The starting design was an 87-residue helical minibinder that laid its first two helices against the helices of its target, a protein from Bacillales described as a WXG100 family type VII secretion target. Every structure and binding effect described here was predicted by computation, and none was measured.

Target sequence: MMDDKKISQYLNDIQNLSAAESELDTFIGSLREAQLKYRDSIEQLYSWKAGEAKERASQWSADFFLELSKKIHRLEDKRYDIIQTRKRLDSLMRAEINSGPKW

Starting design: MKAIIEAIKELLKLTRLFLKFIKKLKKGKGGDVGKLPENVKEANKSLLELAKALLRIAAKSSGDSEEVEEFEEEVEELEEEAEEEVE

A model of the two together, with the target as the first chain:
């Protein structure tokens, strides 16, 4: 019998990485939606407030928006890393299948 | 497996960013911002649920169980902190 345990481990890891990829994709979409709602809330704030409180809220909001955008980019980078890792494991699994005992 | 752990690290950084922002909003920095804290709280809940899903996936894979345990503890701590900010 071939070394099914090693191949099964590769398959399990590939499936886990694919699940993580899907979860991150869904979350990134939700996070972008939340970012838009944040923007709408800030526009309401400018319409209803005046003076120095408005200026401080605007500054904090701009800082948060910038940091959120940077974190979204980092998450997209990590999702891409997960995709590349899945592809690498697929290649390793194919090599293991090809190098296994053959009768 | 390292890639999943790196993604978890980024998610936890986001959770802390959101908690920091909520705390500033509630403690009078910038005044009342309407529904913004609720939008951020929903994003935090989604972040923590994703972190738990990724931790479950990491626990199923070959890898560092000690590192998974550390992140599980951190997720629980952040969940408690997030619940405090909901009030």
């Amino acid at each position: 019998m071939m070394d099914d345990k090693k191949i099964s481990q590769y398959l399990n890891d590939i499936q886990n990485l694919s699940a993580a990829e899907s979860e991150l994709d869904t979350f990134i979409g939700s996070l972008r939606e939340a970012q838009l709602k944040y923007r709408d809330s800030i526009e309401q704030l400018y319409s209803w407030k005046a003076g120095e409180a408005k200026e401080r809220a605007s500054q904090w909001s701009a800082d948060f928006f910038l940091e959120l955008s940077k974190k979204i980019h980092r998450l997209e980078d990590k999702r891409y890393d997960i995709i590349q890792t899945r592809k690498r494991l697929d290649s390793l699994m194919r090599a293991e299948i090809n190098s296994g005992p053959k009768w | 497996m390292k890639a999943i752990i790196e993604a978890i690290k980024e998610l936890l950084k986001l959770t802390r960013l959101f908690l920091k922002f909520i705390k500033k909003l509630k403690k009078g920095k910038g005044g009342d911002v309407g529904k913004l804290p609720e939008n951020v709280k929903e994003a935090n809940k989604s972040l923590l649920e994703l972190a738990k899903a990724l931790l479950r996936i990491a626990a199923k894979s070959s890898g560092d169980s000690e590192e998974v345990e550390e992140f599980e503890e951190e997720v629980e701590e952040l969940e408690e902190e997030a619940e405090e900010e909901v009030e």

In binder helix 1, I4, L11, L14, L17, F18 and F21 covered a largely hydrophobic strip running from target L17 and A20, past F27 and L75, to Y38, W60 and F64. In helix 2, binder L47, L50, L54 and I57 followed the target surface from F27 back to N16. Binder K60 and S61 added hydrogen bonds to target N12 and N16. This design was the first baseline, and each new design was made from, and compared with, the best so far.

The first design changed F to H at position 18 and K to R at position 60. F18 had packed against target L31, F64 and L68, and K60 had made a backbone hydrogen bond with target N12. The design ranked higher and became the baseline. H18 hydrogen-bonded to target Y38 and lay against Y38 and F64, R60 hydrogen-bonded to target N16, and binder V40 gained contact with target Y38. Histidine offers a flat ring with polar nitrogens, which may suit a neighbouring tyrosine, but either mutation could have supplied the gain.

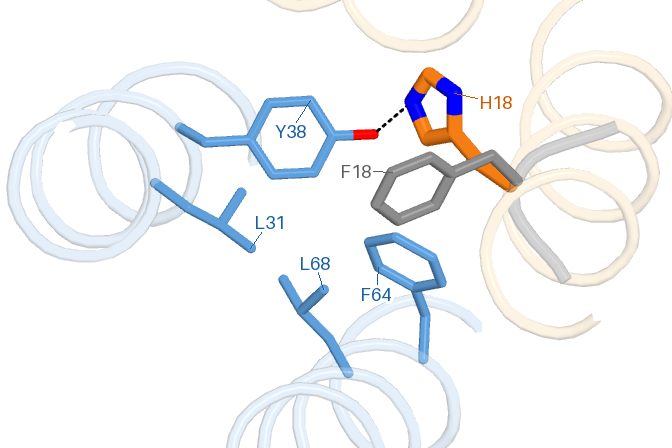
F to H at binder position 18 beside target L31, Y38, F64 and L68, with the old side chain in gray, the new one in orange and target residues in blue. Only one of the repeated predictions is pictured each time, with dashes for its possible hydrogen bonds; only those that persist from model to model count as bonds in the text.

Next came I to Y at position 4, where the isoleucine rested on target L17 and A20 near the beginning of helix 1. This design ranked far lower, and no reliable binding arrangement emerged. A long aromatic side chain was probably too bulky for a site that had accommodated a compact aliphatic one.

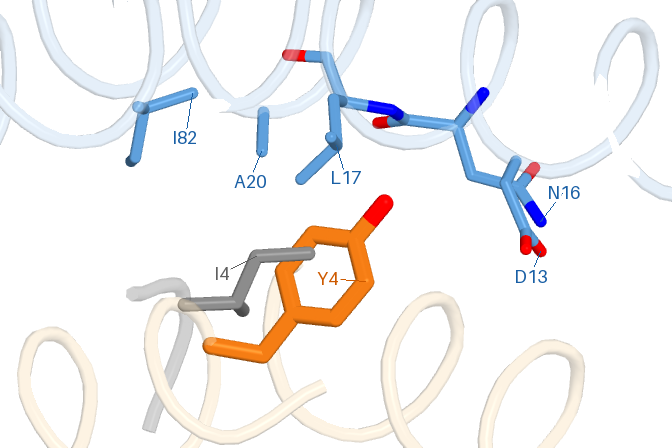
I to Y at position 4, with target D13, N16, L17, A20 and I82.

Another design paired I to A at position 4 with E to D at position 6. Besides the contacts of I4 with target L17 and A20, this involved E6, which lay against target K78. A much weaker binder was expected, and its placement on the target was uncertain. Both mutations shortened a side chain, so lost hydrophobic packing, reduced reach toward the lysine, or both could have been responsible.

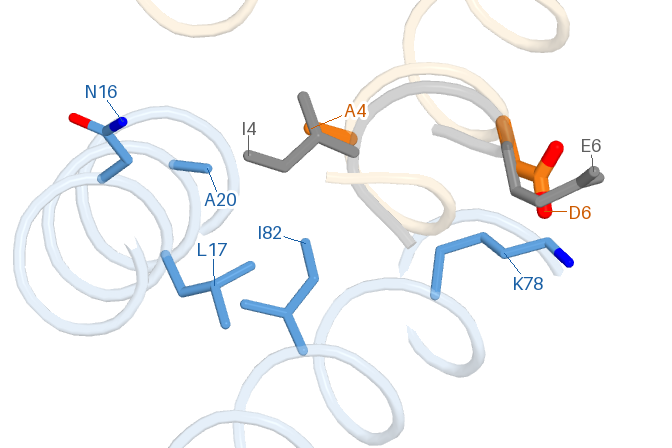
I to A at position 4 and E to D at position 6, with target N16, L17, A20, K78 and I82.

The mutations K to M at position 35 and S to A at position 61 were tested together. K35, in helix 2, had only grazed target L45, while S61, in the loop after that helix, hydrogen-bonded to target N16. The pair ranked far below the baseline and could not be placed with confidence. Removal of the serine hydroxyl was a plausible cause, although the methionine could not be ruled out.

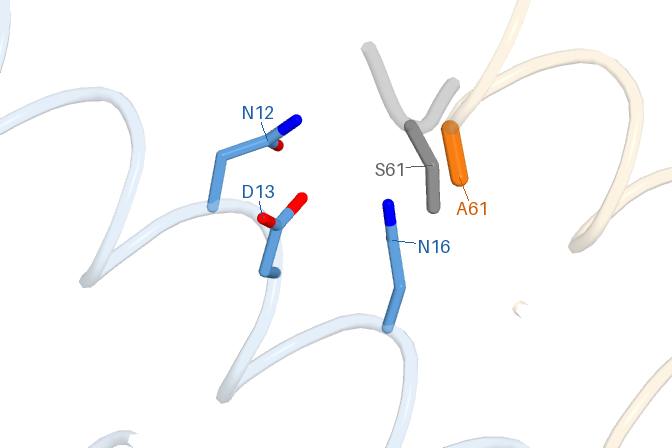
S to A at position 61, with target N12, D13 and N16.

Two alanines were then replaced, A to N at position 7 and A to E at position 53. A7, in helix 1, had lightly touched target L24, L75, K78 and I82, and A53, in helix 2, had just reached target E23. The design was expected to bind much more weakly and yielded no dependable complex. Asparagine may have crowded a mostly nonpolar site, and glutamate may have been repelled by target E23.

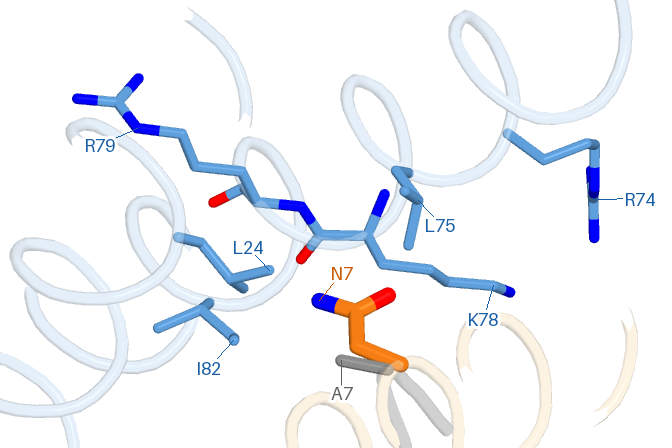
A to N at position 7, laid onto the earlier design's pose, with target L24, R74, L75, K78, R79 and I82.

The mutation A to S at position 53 was made alone, at the same marginal contact with target E23. It was expected to give a stronger binder and was carried forward. S53 formed a hydrogen bond with target E23. The likely explanation was that serine offered the carboxylate a donor while adding little bulk and, unlike glutamate, no negative charge.

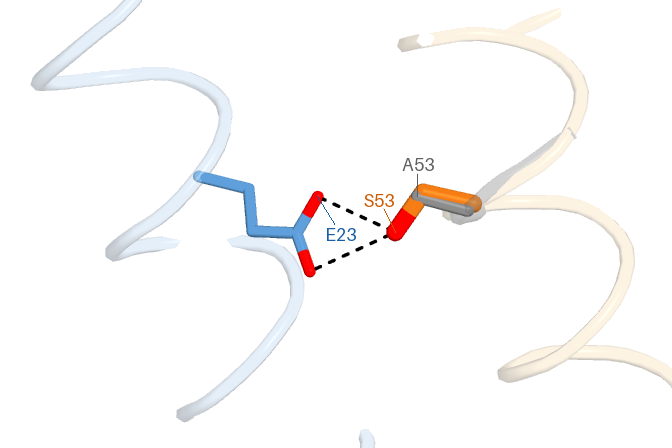
A to S at position 53, with target E23.

The following design combined K to Q at position 24 with D to P at position 32. K24, late in helix 1, had leaned on target W60, whereas D32, in the loop between helices 1 and 2, had no lasting contact with the target. It ranked higher, and both mutations entered the baseline. Q24 stayed against target W60, and P32 packed on target W48 and made a backbone hydrogen bond with it. Proline may have stiffened the loop while presenting a nonpolar ring to the tryptophan, though its effect was not separated from that of Q24.

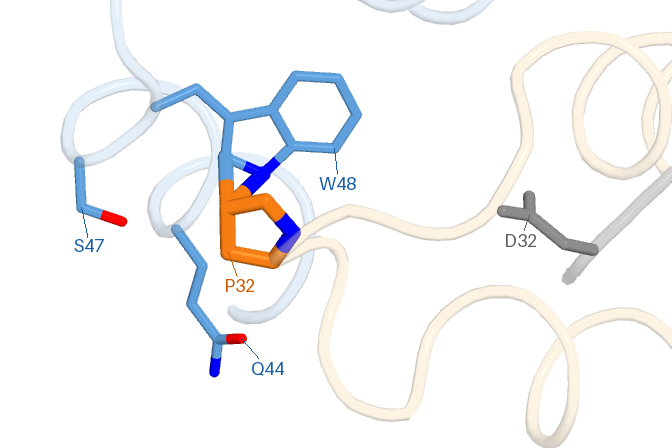
D to P at position 32, with the old binder laid onto the new pose, beside target Q44, S47 and W48.

Position 18 was revisited with H to L. In the baseline, the histidine hydrogen-bonded to target Y38 and packed against target F64. The ranking fell sharply. L18 kept the contact with target F64 but lost the hydrogen bond. Binder F21 gained contact with target Y38 and lost it with target S61, while binder N39 and L54 left target Y38 and L24, respectively. Since neither leucine nor the original phenylalanine could hydrogen-bond through its side chain, the result suggested that this site rewarded a polar partner for the tyrosine.

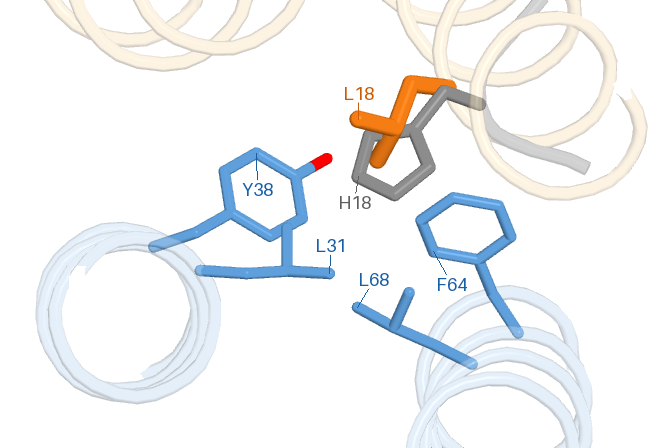
H to L at position 18, with target L31, Y38, F64 and L68.

One design carried L to R at position 17 and G to H at position 34. Binder L17 had sat among target F64, E67, L68 and K71, and G34, in the loop, had brushed target Q44. It was expected to be a far weaker binder, with no well-defined position on the target. Although target E67 was nearby, arginine would have put a charge beside hydrophobic residues and a lysine. Replacing the flexible glycine might also have strained the loop.

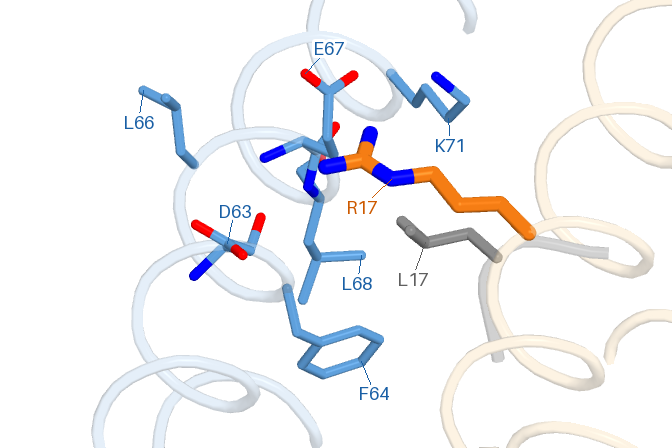
L to R at position 17, laid onto the earlier design's pose, with target D63, F64, L66, E67, L68 and K71.

In helix 2, L to I at position 50 altered a residue that packed against target E23 and F27. This design ranked much lower, and the prediction settled on no convincing complex. The two side chains are the same size, but isoleucine branches closer to the backbone, which may have spoiled the fit against target F27 and suited the helix less well.

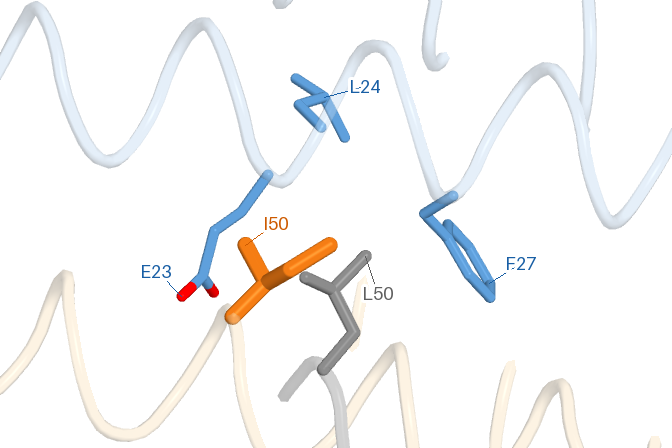
L to I at position 50, with target E23, L24 and F27.

A further pair was L to D at position 14 and G to A at position 34. L14, midway along helix 1, had contacted target L31 and K71, while G34 was the loop residue that skimmed target Q44. Much weaker binding was expected, and the binder's location was left unresolved. Burying a carboxylate near target L31 was probably costly despite the adjacent lysine. However, this design also removed G34, so a role for the loop remained possible.

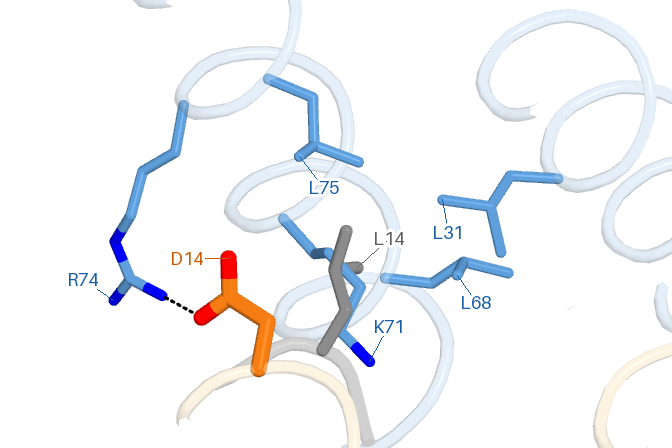
L to D at position 14, with target L31, L68, K71, R74 and L75.

Helix 1 then received K to M at position 13 and L to F at position 17. K13 had lain against target K71, and binder L17 against target F64, E67, L68 and K71. The design ranked lower than the baseline. F17 retained the leucine's partners, while M13 made only slight contact with target K71 and R74. Binder E10 gained a salt bridge with target R74, Q24 a hydrogen bond to target W60, and L25 a contact with that tryptophan. In exchange, binder H18, F21 and L36 lost their packing on target F64, S61 and I42, respectively. The larger ring may have shifted the helix, but these mixed changes did not clearly explain the decline.

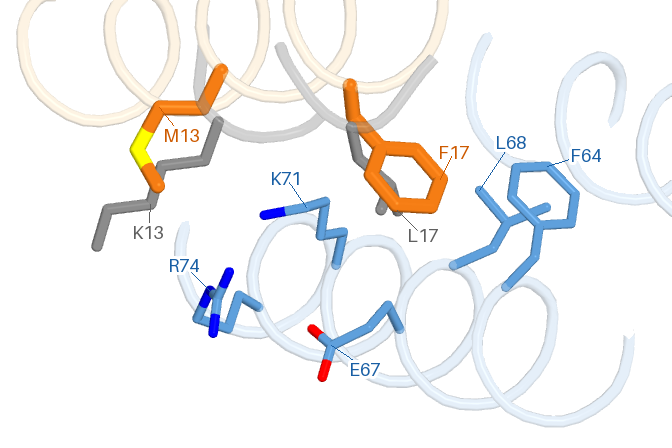
L to F at position 17 and K to M at position 13, with target F64, E67, L68, K71 and R74.

The next design introduced I to R at position 4 and R to F at position 60. I4 had packed on target L17 and A20. R60, at the end of helix 2, had rested on and hydrogen-bonded to target N16, with a backbone hydrogen bond to target N12. The result ranked far lower and lacked a trustworthy binding mode. It placed a charge at a nonpolar site and a hydrophobic ring at a polar one, and either mismatch might have been enough.

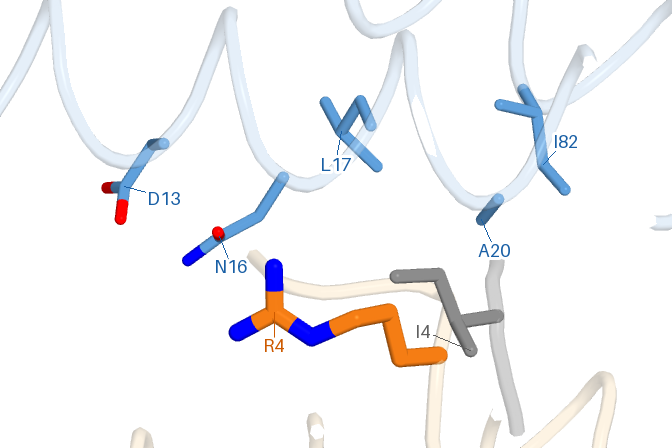
I to R at position 4, with target D13, N16, L17, A20 and I82.

The single mutation L to F at position 14 replaced the leucine that met target L31 and K71. It was expected to make a much weaker binder, for which no firm placement was found. Taken with the aspartate design, this suggested that the site needed both a nonpolar side chain and one of about leucine's size and shape.

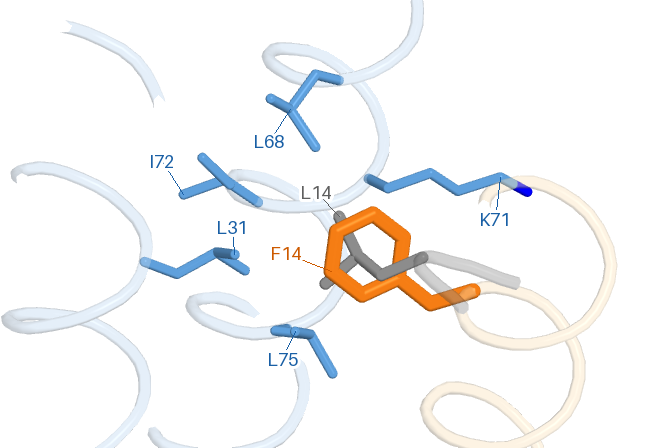
L to F at position 14, with target L31, L68, K71, I72 and L75.

Late in helix 2, I to L at position 57 changed a side chain that lay over target N16, A19 and A20. This design ranked far below the baseline and was not docked with any certainty. Isoleucine's branching may have matched the shallow surface formed by the two alanines better, although the contacts alone did not account for so large an effect.

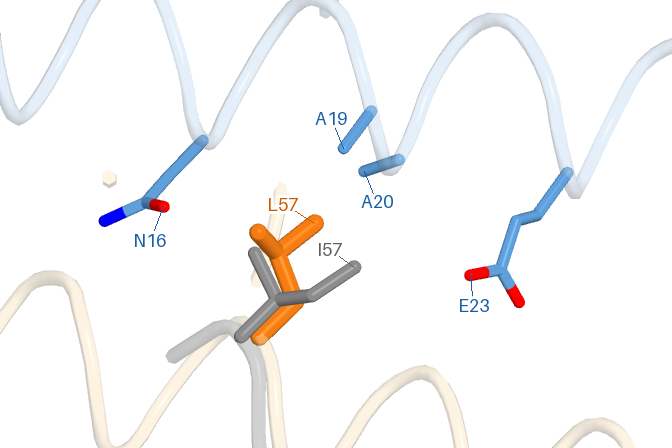
I to L at position 57, laid onto the earlier design's pose, with target N16, A19, A20 and E23.

The mutations A to P at position 3 and N to Q at position 39 were then combined. A3, at the start of helix 1, had contacted target I82, and N39, in helix 2, had packed on target Y38. The design was expected to be a stronger binder and replaced the baseline. P3 spread across target D81, I82 and T85. Q39 packed on target K37 and Y38 and hydrogen-bonded to target S41, and binder L25 gained contact with target W60. Proline is often tolerated in the first turn of a helix, and glutamine reaches farther than asparagine, so both may have helped.

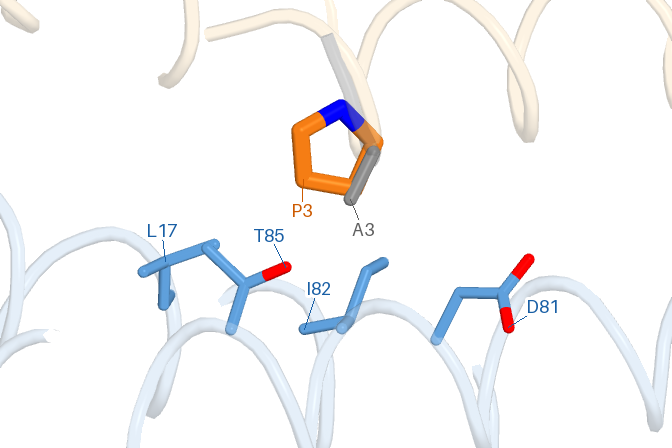
A to P at position 3, with target L17, D81, I82 and T85.

That design was the best overall. It ranked far higher than the start, had a confidently predicted interface, and carried P3, H18, Q24, P32, Q39, S53 and R60. The earlier contacts of Q24 with target W60 and of P32 with target W48 were not evident in its final model, where binder G30 made a backbone hydrogen bond with target K49.

Final design: MKPIIEAIKELLKLTRLHLKFIKQLKKGKGGPVGKLPEQVKEANKSLLELAKSLLRIAARSSGDSEEVEEFEEEVEELEEEAEEEVE

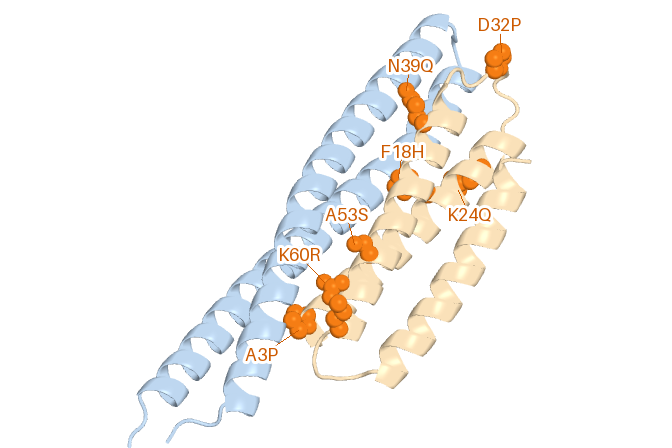
The whole final complex, with the target in pale blue, the binder in pale orange and the side chains that differ from the start as orange spheres.

Overall, the predictions favored a closely fitted hydrophobic core. They preferred the binder's I4 on target L17 and A20, L14 on target L31 and K71, L50 on target F27, and I57 on target A19 and A20. Leucine at binder position 17, against target F64 and L68, was also preferred, though its alternatives were tested only in pairs. Binder L11, F21, L47 and L54 completed this surface but were never varied.

Around that core, the predictions favored hydrogen-bonding side chains: binder H18 for target Y38, S53 for target E23, R60 and S61 for target N16, and Q39 for target S41. Proline at binder position 3 also accompanied a gain. The evidence was most direct for H18 and S53, each examined by a single mutation. The changes to avoid were aromatic enlargement at binder positions 4 and 14, exchange of leucine and isoleucine at 50 and 57, and loss of the hydrogen bond at 18. Less certainly, the predictions also disfavored charges in the core and an acidic side chain facing target E23.